The target was an ArsR-family transcriptional regulator from the Terrabacteria group.

Target sequence: MSSPAPFNEELWFAIAEPSRRKIIEVLLLKGEATASRLADDVPFSRQAVSKHIAVLKRAGLVKERKTGKEVRFRLSPEGLSVAAQELSRAAMLWDERLQKIKHIAETLPQEE

Starting antibody Fv, numbered sequentially along each chain: VH: EVQLVESGGGLVKPGGSLKLSCTASGFTFSKYKMSWVRQTPEKRLEWVAFIVNDGSAKYYPDTVKGRFTISRDNAENTLYLQMSSLKSEDTAIYYCARIKDSAIDYWGLGTTLTVSS VL: DIQMTQSPSSLSASLGGRVTITCKASQDVDDSLAWYQHKPGKGPRLLIHYADKLQPGIPSRFSGSGSGRDYSFSISNLEPEDVATYYCLQIFEFQSFGAGTKLELK

Folding the sequences together gives this model.
């Protein structure tokens, strides 16, 4: 059942930052990783990685899993799907606007 | 005793190329992220390249992206910086830098690049 | 891209005196800030890491403080060997240096 929620501002804020997108890219490649392991693959401090992970978790893009004393992080398909749906909806609405502009331009009378 | 020794600096004309080397000793080279940092004639320090432990990821500021390539040979304990399309703004002392925790904890003595017609 | 504003650009102080140098970051760097001493013909030397942690072998007359965006570095009981240029570095994300502070003795 579709419910047009307002833009998920937490989700958009989370993915707007280039550093967090880099962490997403590393998680896409590795599937699952600790914060320490992520810090080895980026030009960010462990403190920066931990802060970015916290933002991604709050936005629903990353989930943690405890394995013994380790905490491992992975991407959340549910969170990514929400972002993809919002982008798709924006693209469809923009296309509808362009179709209206084209129609108006094609039907304008030309006197010269 | 950690040592980082740069070499390969010199005088190059604009548009030219040069490769810098940094030989590391006294530590397990492959366990450390490394960077190249330069000091301009105005005494400003700026990073110009960064490489992760195993060399699989490399990063550059926009000022040198597409012109500089950092690489490492962990078997030979050596860090490299290949520079091309050199400009006068690239004139600097280039330092090899070891990254540990929240700092660059060791630097080399530097090697000087001069880009002049 | 995090910008570091370091002040002052130069200092002149007497032996035995105290100086303070500041760095302000354009965003919170969560104590991922270091202080360096640089003398001509040598590589920079790490003095302070994690904003306030003194490196082994560095005299306790060097100190660091601050948090968030605002950081300070002080030298007390100035000695002739302290003549140098001093830099802050954030390493929270990538690397950004302050413009440097040249210290001279009177």
């Amino acid at each position: 059942m579709s419910s047009p929620a307002p833009f998920n501002e937490e989700l958009w804020f989370a993915i707007a930052e280039p550093s967090r997108r880099k962490i997403i890219e590393v998680l896409l490649l590795k599937g699952e990783a600790t914060a320490s392991r992520l810090a080895d693959d980026v030009p960010f401090s462990r403190q920066a990685v931990s802060k970015h992970i916290a933002v991604l978790k709050r936005a629903g893009l990353v989930k943690e899993r405890k394995t013994g004393k380790e905490v491992r992080f992975r991407l959340s398909p549910e969170g990514l799907s929400v972002a993809a749906q919002e982008l798709s909806r924006a693209a469809m609405l923009w296309d509808e606007r362009l179709q209206k502009i084209k129609h108006i331009a094609e039907t304008l009378p030309q006197e010269e | 005793e950690v040592q980082l020794v740069e070499s390969g600096g010199g005088l190059v004309k604009p548009g030219g190329s040069l490769k810098l080397s940094c030989t590391a000793s006294g530590f397990t080279f492959s366990k450390y992220k490394m960077s190249w940092v330069r000091q301009t004639p105005e005494k400003r320090l700026e990073w110009v390249a960064f490489i992760v432990n195993d060399g699989s990821a490399k990063y550059y500021p926009d000022t040198v992206k597409g012109r500089f390539t950092i690489s490492r040979d962990n078997a030979e304990n050596t860090l490299y910086l290949q520079m091309s399309s050199l400009k006068s703004e690239d004139t600097a002392i280039y330092y090899c830098a070891r990254i540990k925790d929240s700092a660059i904890d060791y630097w080399g003595l530097g090697t000087t690049l001069t880009v002049s017609s | 891209d995090i910008q570091m504003t370091q002040s002052p650009s130069s200092l002149s102080a007497s032996l035995g005196g105290r100086v303070t140098i500041t760095c302000k970051a354009s965003q919170d760097v969560d104590d991922s800030l270091a202080w360096y001493q640089h003398k001509p013909g040598k590589g920079p030397r790490l003095l302070i890491h994690y904003a306030d942690k003194l490196q082994p072998g560095i005299p306790s007359r060097f100190s660091g403080s601050g948090s968030g965006r605002d950081y300070s570095f002080s030298i007390s009981n100035l000695e002739p060997e302290d003549v140098a240029t001093y830099y802050c570095l954030q390493i929270f994300e990538f690397q950004s240096f302050g413009a440097g502070t040249k210290l001279e003795l009177k």

All structures and binding effects here were computed, and none has been tested experimentally.

The first mutant carried VH A57→F in CDR-H2, where alanine only grazed target D41. Following this mutation, the binder was predicted to bind more tightly. The new ring reached target V26, L29 and K30 as well as D41, probably burying helix surface that a methyl group could not cover. Elsewhere, VL F94 gained contact with target K22, and VL D28 lost its salt bridge to target K51. This became the working design.

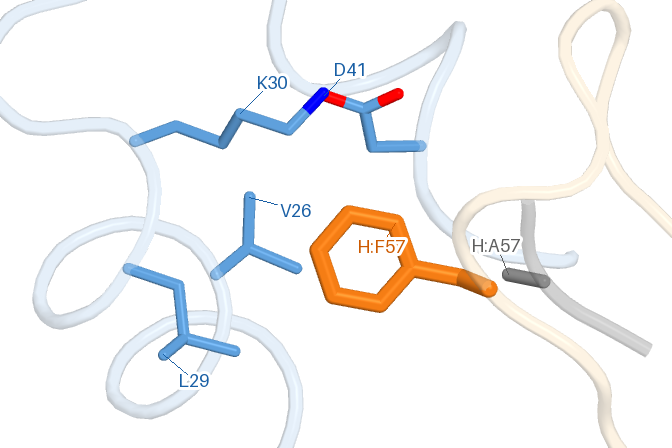
VH A57→F beside target V26, L29, K30 and D41, with the old side chain gray, the new one orange and target residues blue. The close-ups each come from a single predicted structure, whose polar contacts are dashed; a bond that most other predictions lack is treated as absent in the text.

Next, VH Y59→H in CDR-H2 came with VL D28→Q in CDR-L1. The tyrosine lay against target K22, V42 and P43 and hydrogen-bonded to the D41 backbone, while the aspartate brushed target K51. Incorporating the pair was expected to reduce affinity. Histidine kept the tyrosine's contacts, but glutamine found no steady partner, and VH K33 lost its hydrogen bond to the target V42 backbone. Neither mutation could be blamed alone.

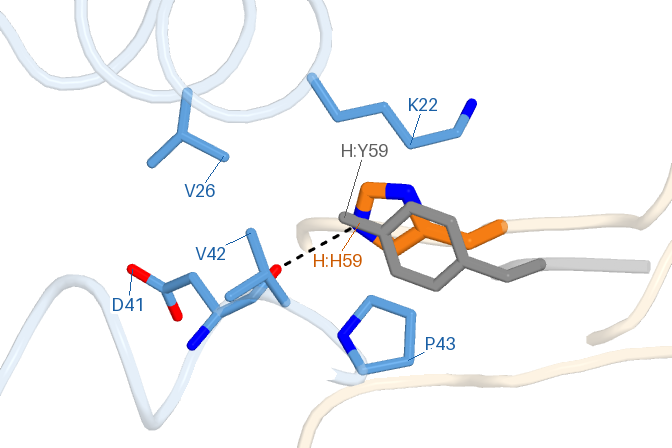
VH Y59→H with target K22, D41, V42 and P43.

VL F92→V changed a CDR-L3 residue whose backbone hydrogen-bonded to target S45 and whose ring rested on Q47, A48 and K51. Modeled binding after this mutation was reduced. Valine kept the backbone-to-backbone bond but lost the other contacts, suggesting that it was too short to reach the target helix.

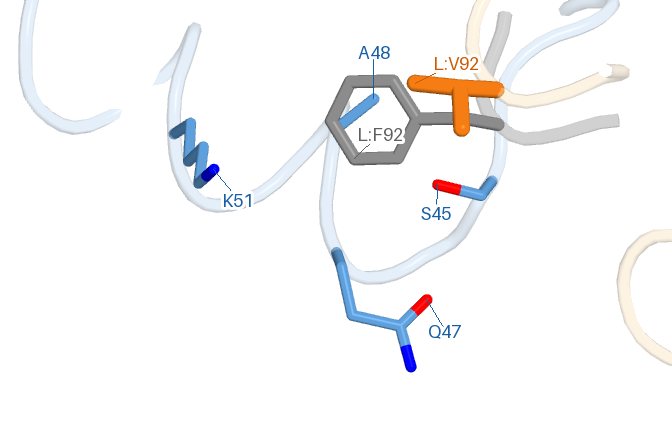
VL F92→V with target S45, Q47, A48 and K51.

VH Y59→W enlarged the ring that met target K22, D41, V42 and P43. The resulting binder was predicted to hold the target less tightly. Tryptophan still touched K22 and P43, but lost the V42 contact and the bond to the D41 backbone, perhaps because it fitted less well in these surroundings.

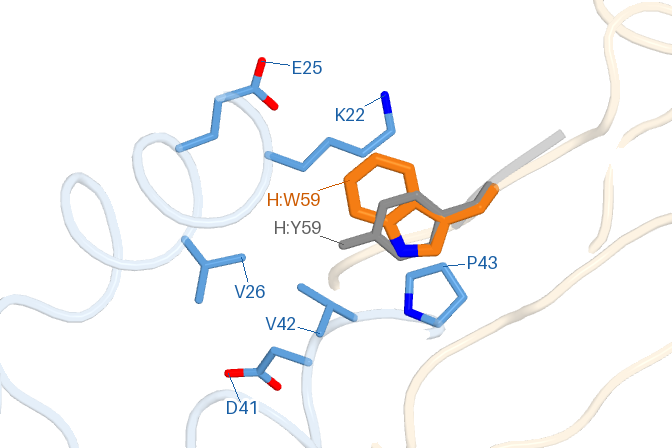
VH Y59→W with target K22, D41, V42 and P43.

Another mutant combined VL D30→F in CDR-L1 with VL F92→L. The aspartate had leaned on target Q47, and the phenylalanine had engaged S45, Q47, A48 and K51. Together, the mutations were expected to cut affinity sharply. The new ring at 30 only skimmed target K51, while leucine retained just the A48 contact, without the S45 hydrogen bonds. Loosening this whole patch probably accounted for the drop.

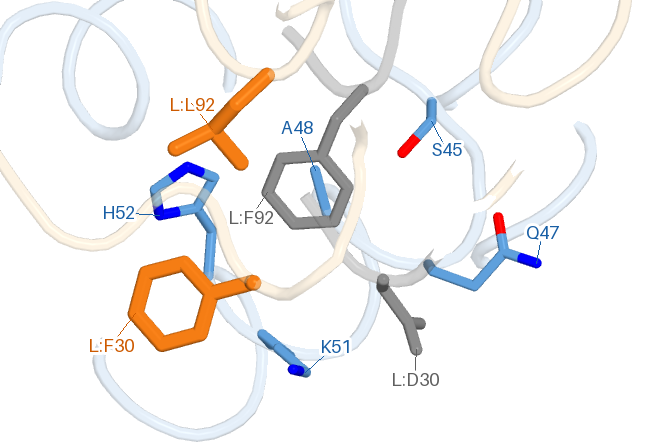
VL F92→L and D30→F with target S45, Q47, A48 and K51.

VH Y59→R put a flexible, positive side chain in place of the ring beside target K22, D41, V42 and P43. Computed binding afterward was much weaker. The arginine could not be placed reliably, so its contacts were unknown. Loss of the ring and repulsion from target K22 were plausible causes.

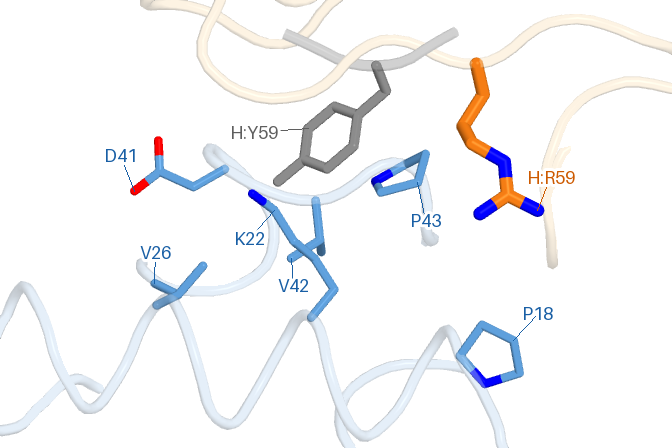
VH Y59→R with target K22, D41, V42 and P43.

VH Y59→W was then paired with VL I91→P in CDR-L3. The tyrosine had spanned target K22 and D41 through P43, while the isoleucine lightly touched S45. This binder was predicted to bind about as tightly as the working design, which stayed in place. Tryptophan now contacted target K22, V26, V42 and P43, proline grazed F44 and S45, and VH S102 met target S45. Proline may have shifted the interface enough to accommodate the larger ring.

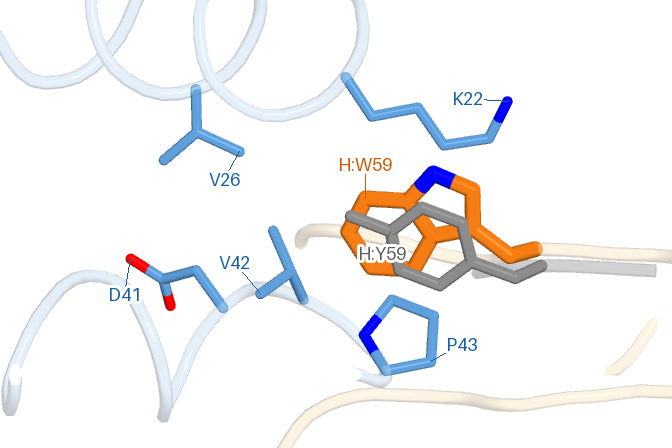
VH Y59→W with target K22, V26, V42 and P43.

VH F50→Y added a hydroxyl to a CDR-H2 ring lying against target V42 and P43. Incorporating it was expected to leave affinity about the same. Tyrosine kept the P43 contact and lost V42, apparently at little cost, and was not adopted.

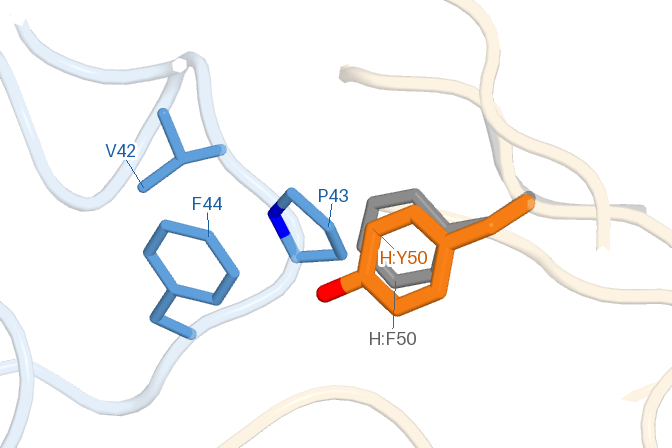
VH F50→Y with target V42, P43 and F44.

VL E93→G removed a CDR-L3 side chain that hydrogen-bonded to target S19 and H52 and touched F44, close to the like-charged E17. Predicted binding after the mutation was reduced. Glycine made only faint contacts. VL Q27 gained a hydrogen bond to target E17, and VL S32 and I91 bonded to target S45, but VL F92 lost its hold on S45 and Q47. The new bonds apparently could not replace the glutamate's anchoring.

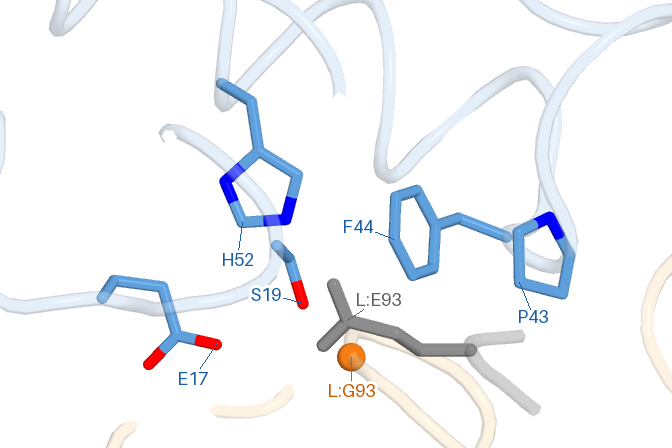
VL E93→G with target E17, S19, F44 and H52.

VH F50→Y returned alongside VL F92→W. The VH ring had touched target V42 and P43, and the VL residue S45, Q47, A48 and K51. With both mutations, the binder was predicted to bind less tightly. Tyrosine again lost V42, while tryptophan kept the helix contacts but lost a hydrogen bond to S45. Since the tyrosine alone had been neutral, the bulkier tryptophan was the likelier cause.

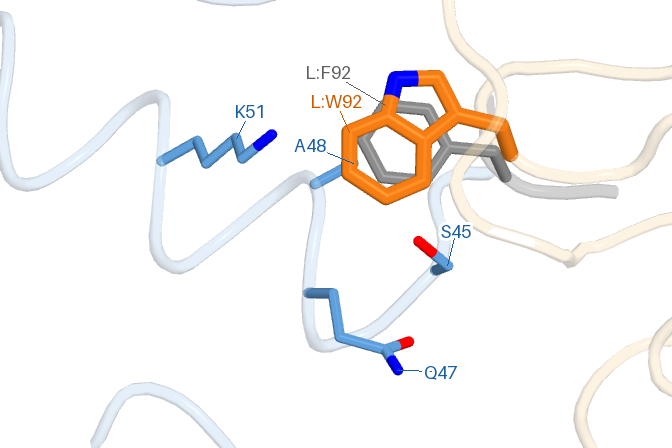
VL F92→W with target S45, Q47, A48 and K51.

The next mutant joined VL Y50→K in CDR-L2 with VL F94→Y in CDR-L3. Y50 had hydrogen-bonded to target Q47, and F94 had contacted target K22, P43 and F44, with a backbone bond to P43. Incorporating both was expected to boost affinity. Lysine had no stable target contact, and the new tyrosine kept the P43 and F44 interactions but lost K22. These contacts did not explain the gain. Both mutations entered the working design.

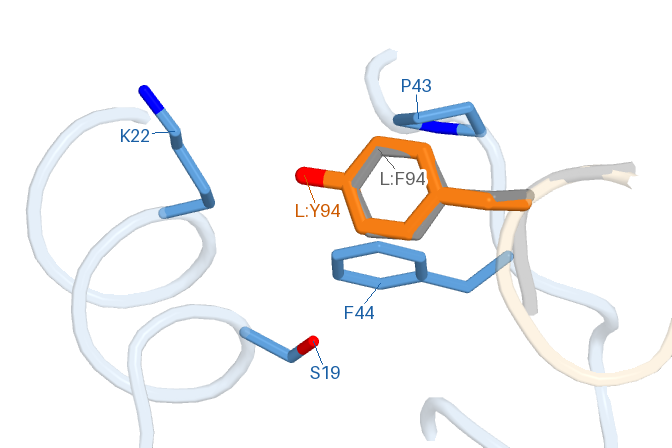
VL F94→Y with target S19, K22, P43 and F44.

On this background, VH F50→Y again altered the ring against target V42 and P43. Modeled binding was essentially unchanged. As before, only the P43 contact remained and the hydroxyl found no target partner, so phenylalanine stayed.

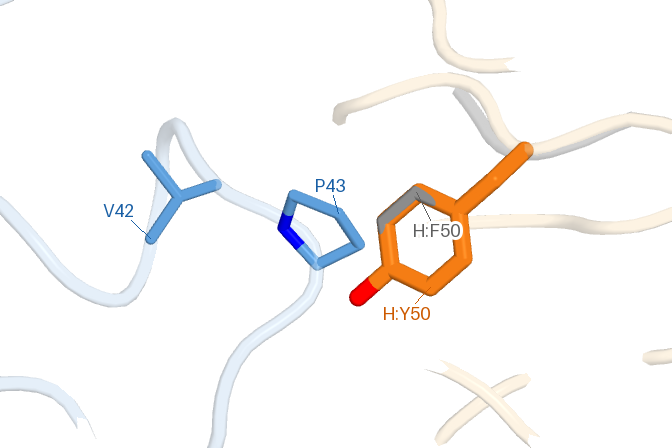
VH F50→Y with target V42 and P43.

VH K100→I in CDR-H3 arrived with VL S32→N in CDR-L1. The lysine had no lasting target contact, and the serine only brushed target S45 and Q47. Following these mutations, the binder was predicted to bind more tightly. Asparagine hydrogen-bonded to target Q47, while isoleucine also lacked a steady partner. The longer polar side chain may have helped, but an indirect effect of isoleucine was also possible. Both were carried forward.

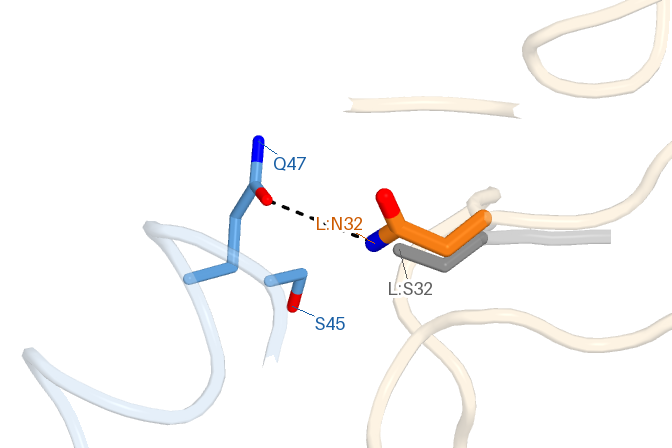
VL S32→N with target S45 and Q47.

VL F92→I and E93→R changed neighbors that together engaged target S19, F44, S45, Q47, A48, K51 and H52. The pair was expected to reduce affinity greatly. Arginine formed a salt bridge with target E17 but lost the hydrogen bonds to S19 and H52, and isoleucine lost Q47 and K51. Those losses seemingly outweighed both the better charge match and new contacts from VH D101 and VL D30.

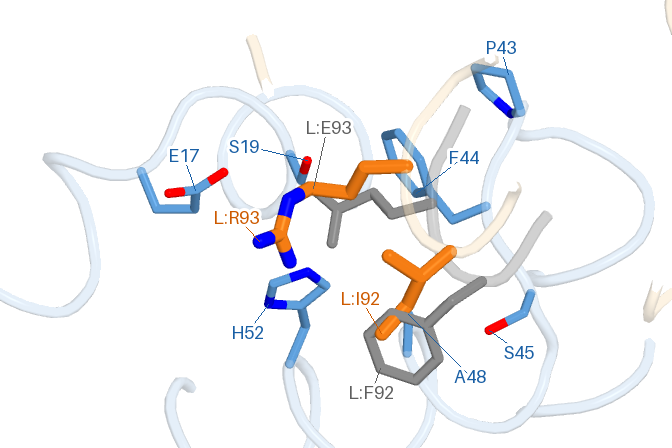
VL E93→R and F92→I with target E17, S19, F44, S45, A48 and H52.

VL I91→V trimmed a side chain in marginal contact with target S45. Computed binding afterward was about the same. Valine touched S45 just as lightly, suggesting that the missing methyl group mattered little. The working design kept isoleucine.

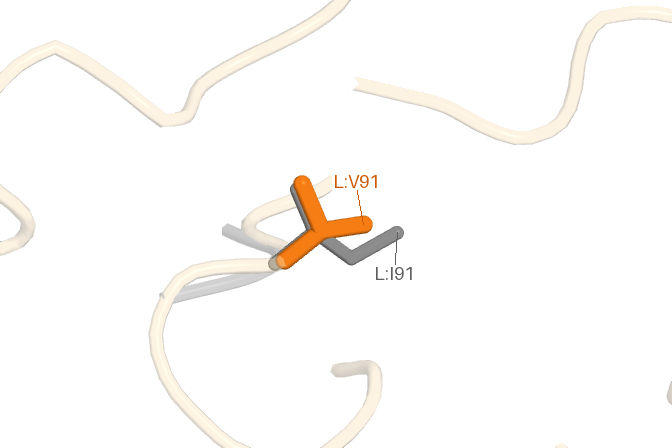
VL I91→V, with no target residue close enough to be drawn.

VL D30→S and N32→D altered two contacts with target Q47, the aspartate's packing and the asparagine's hydrogen bond. This binder was predicted to bind about as tightly as the working design. The serine's backbone bonded to Q47, and the new aspartate to target S45. VL F92 lost a bond to S45, while VH D101 and VL E93 gained contacts. The exchanges appeared to balance, and neither mutation was kept.

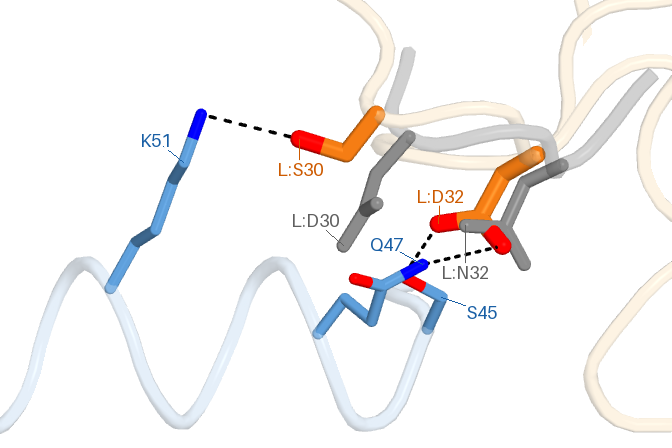
VL N32→D and D30→S with target S45, Q47 and K51.

VL D28→S and N32→S replaced a residue grazing target K51 and the one bonded to Q47. Incorporating them was not expected to alter affinity appreciably. Neither serine made a firm contact, but VL D30 traded target Q47 for a salt bridge to K51, and VH D101 met target S45 and R46. The asparagine's bond therefore looked replaceable. The working design stayed as it was.

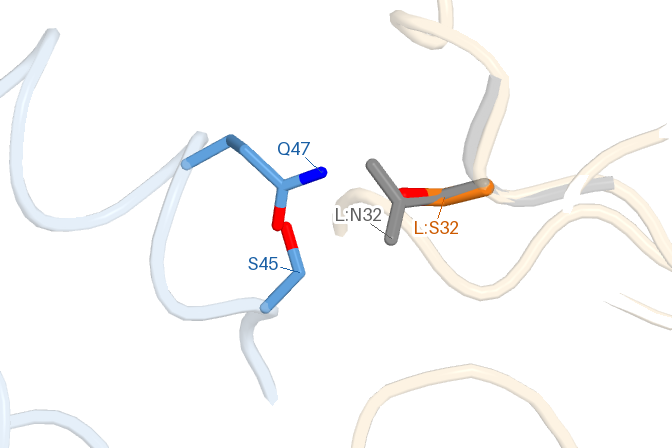
VL N32→S with target S45 and Q47.

VH V52→I in CDR-H2 was combined with VL E93→S. The valine rested against target D41, and the glutamate bonded to S19 and H52 beside F44. Predicted binding after these mutations was far weaker. Isoleucine kept the D41 contact, whereas serine only skimmed target S19, P43 and F44. The missing glutamate bonds were the likelier cause, though the isoleucine was never tried alone.

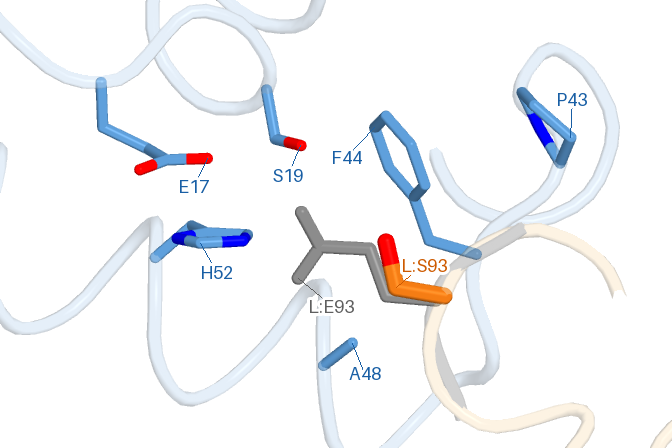
VL E93→S with target E17, S19, F44 and H52.

The best design carried VH A57→F and K100→I with VL S32→N, Y50→K and F94→Y. It was predicted to bind far better than the starting antibody, with a confidently modeled interface.

Final sequence: VH: EVQLVESGGGLVKPGGSLKLSCTASGFTFSKYKMSWVRQTPEKRLEWVAFIVNDGSFKYYPDTVKGRFTISRDNAENTLYLQMSSLKSEDTAIYYCARIIDSAIDYWGLGTTLTVSS VL: DIQMTQSPSSLSASLGGRVTITCKASQDVDDNLAWYQHKPGKGPRLLIHKADKLQPGIPSRFSGSGSGRDYSFSISNLEPEDVATYYCLQIFEYQSFGAGTKLELK

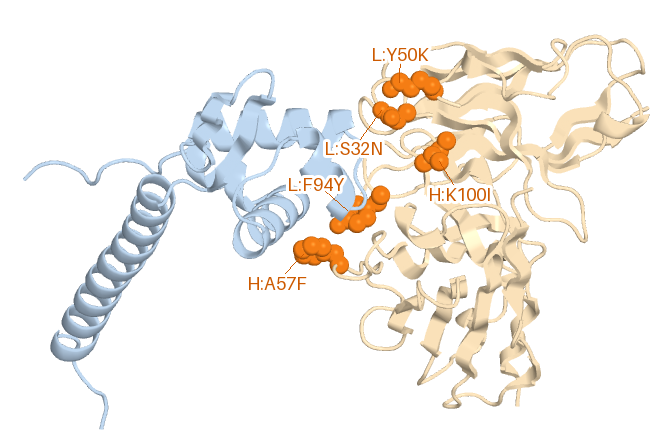
The final complex, with the target pale blue, the binder pale orange and side chains that differ from the start as orange spheres.

The predictions favored a binder that gripped the target's V42–S45 loop and nearby helices with aromatic rings and hydrogen bonds. On VH, that meant phenylalanine at 57 to cover target V26, L29 and K30, the only gain traced to a single mutation. It also meant tyrosine at 59 and either phenylalanine or tyrosine at 50, while VH K33 bonded to the target backbone.

On VL, the predictions favored phenylalanine at 92 against target Q47, A48 and K51, and glutamate at 93 to reach target S19 and H52 despite the nearby E17. An aromatic residue at VL 94 covered target P43 and F44, and the backbones of VL 92 and 94 bonded to the target loop. Small polar swaps in CDR-L1 were tolerated. The changes to avoid were arginine at VH 59, aliphatic residues or probably tryptophan at VL 92, and giving up VL E93, since every mutant lacking it was predicted to bind less tightly.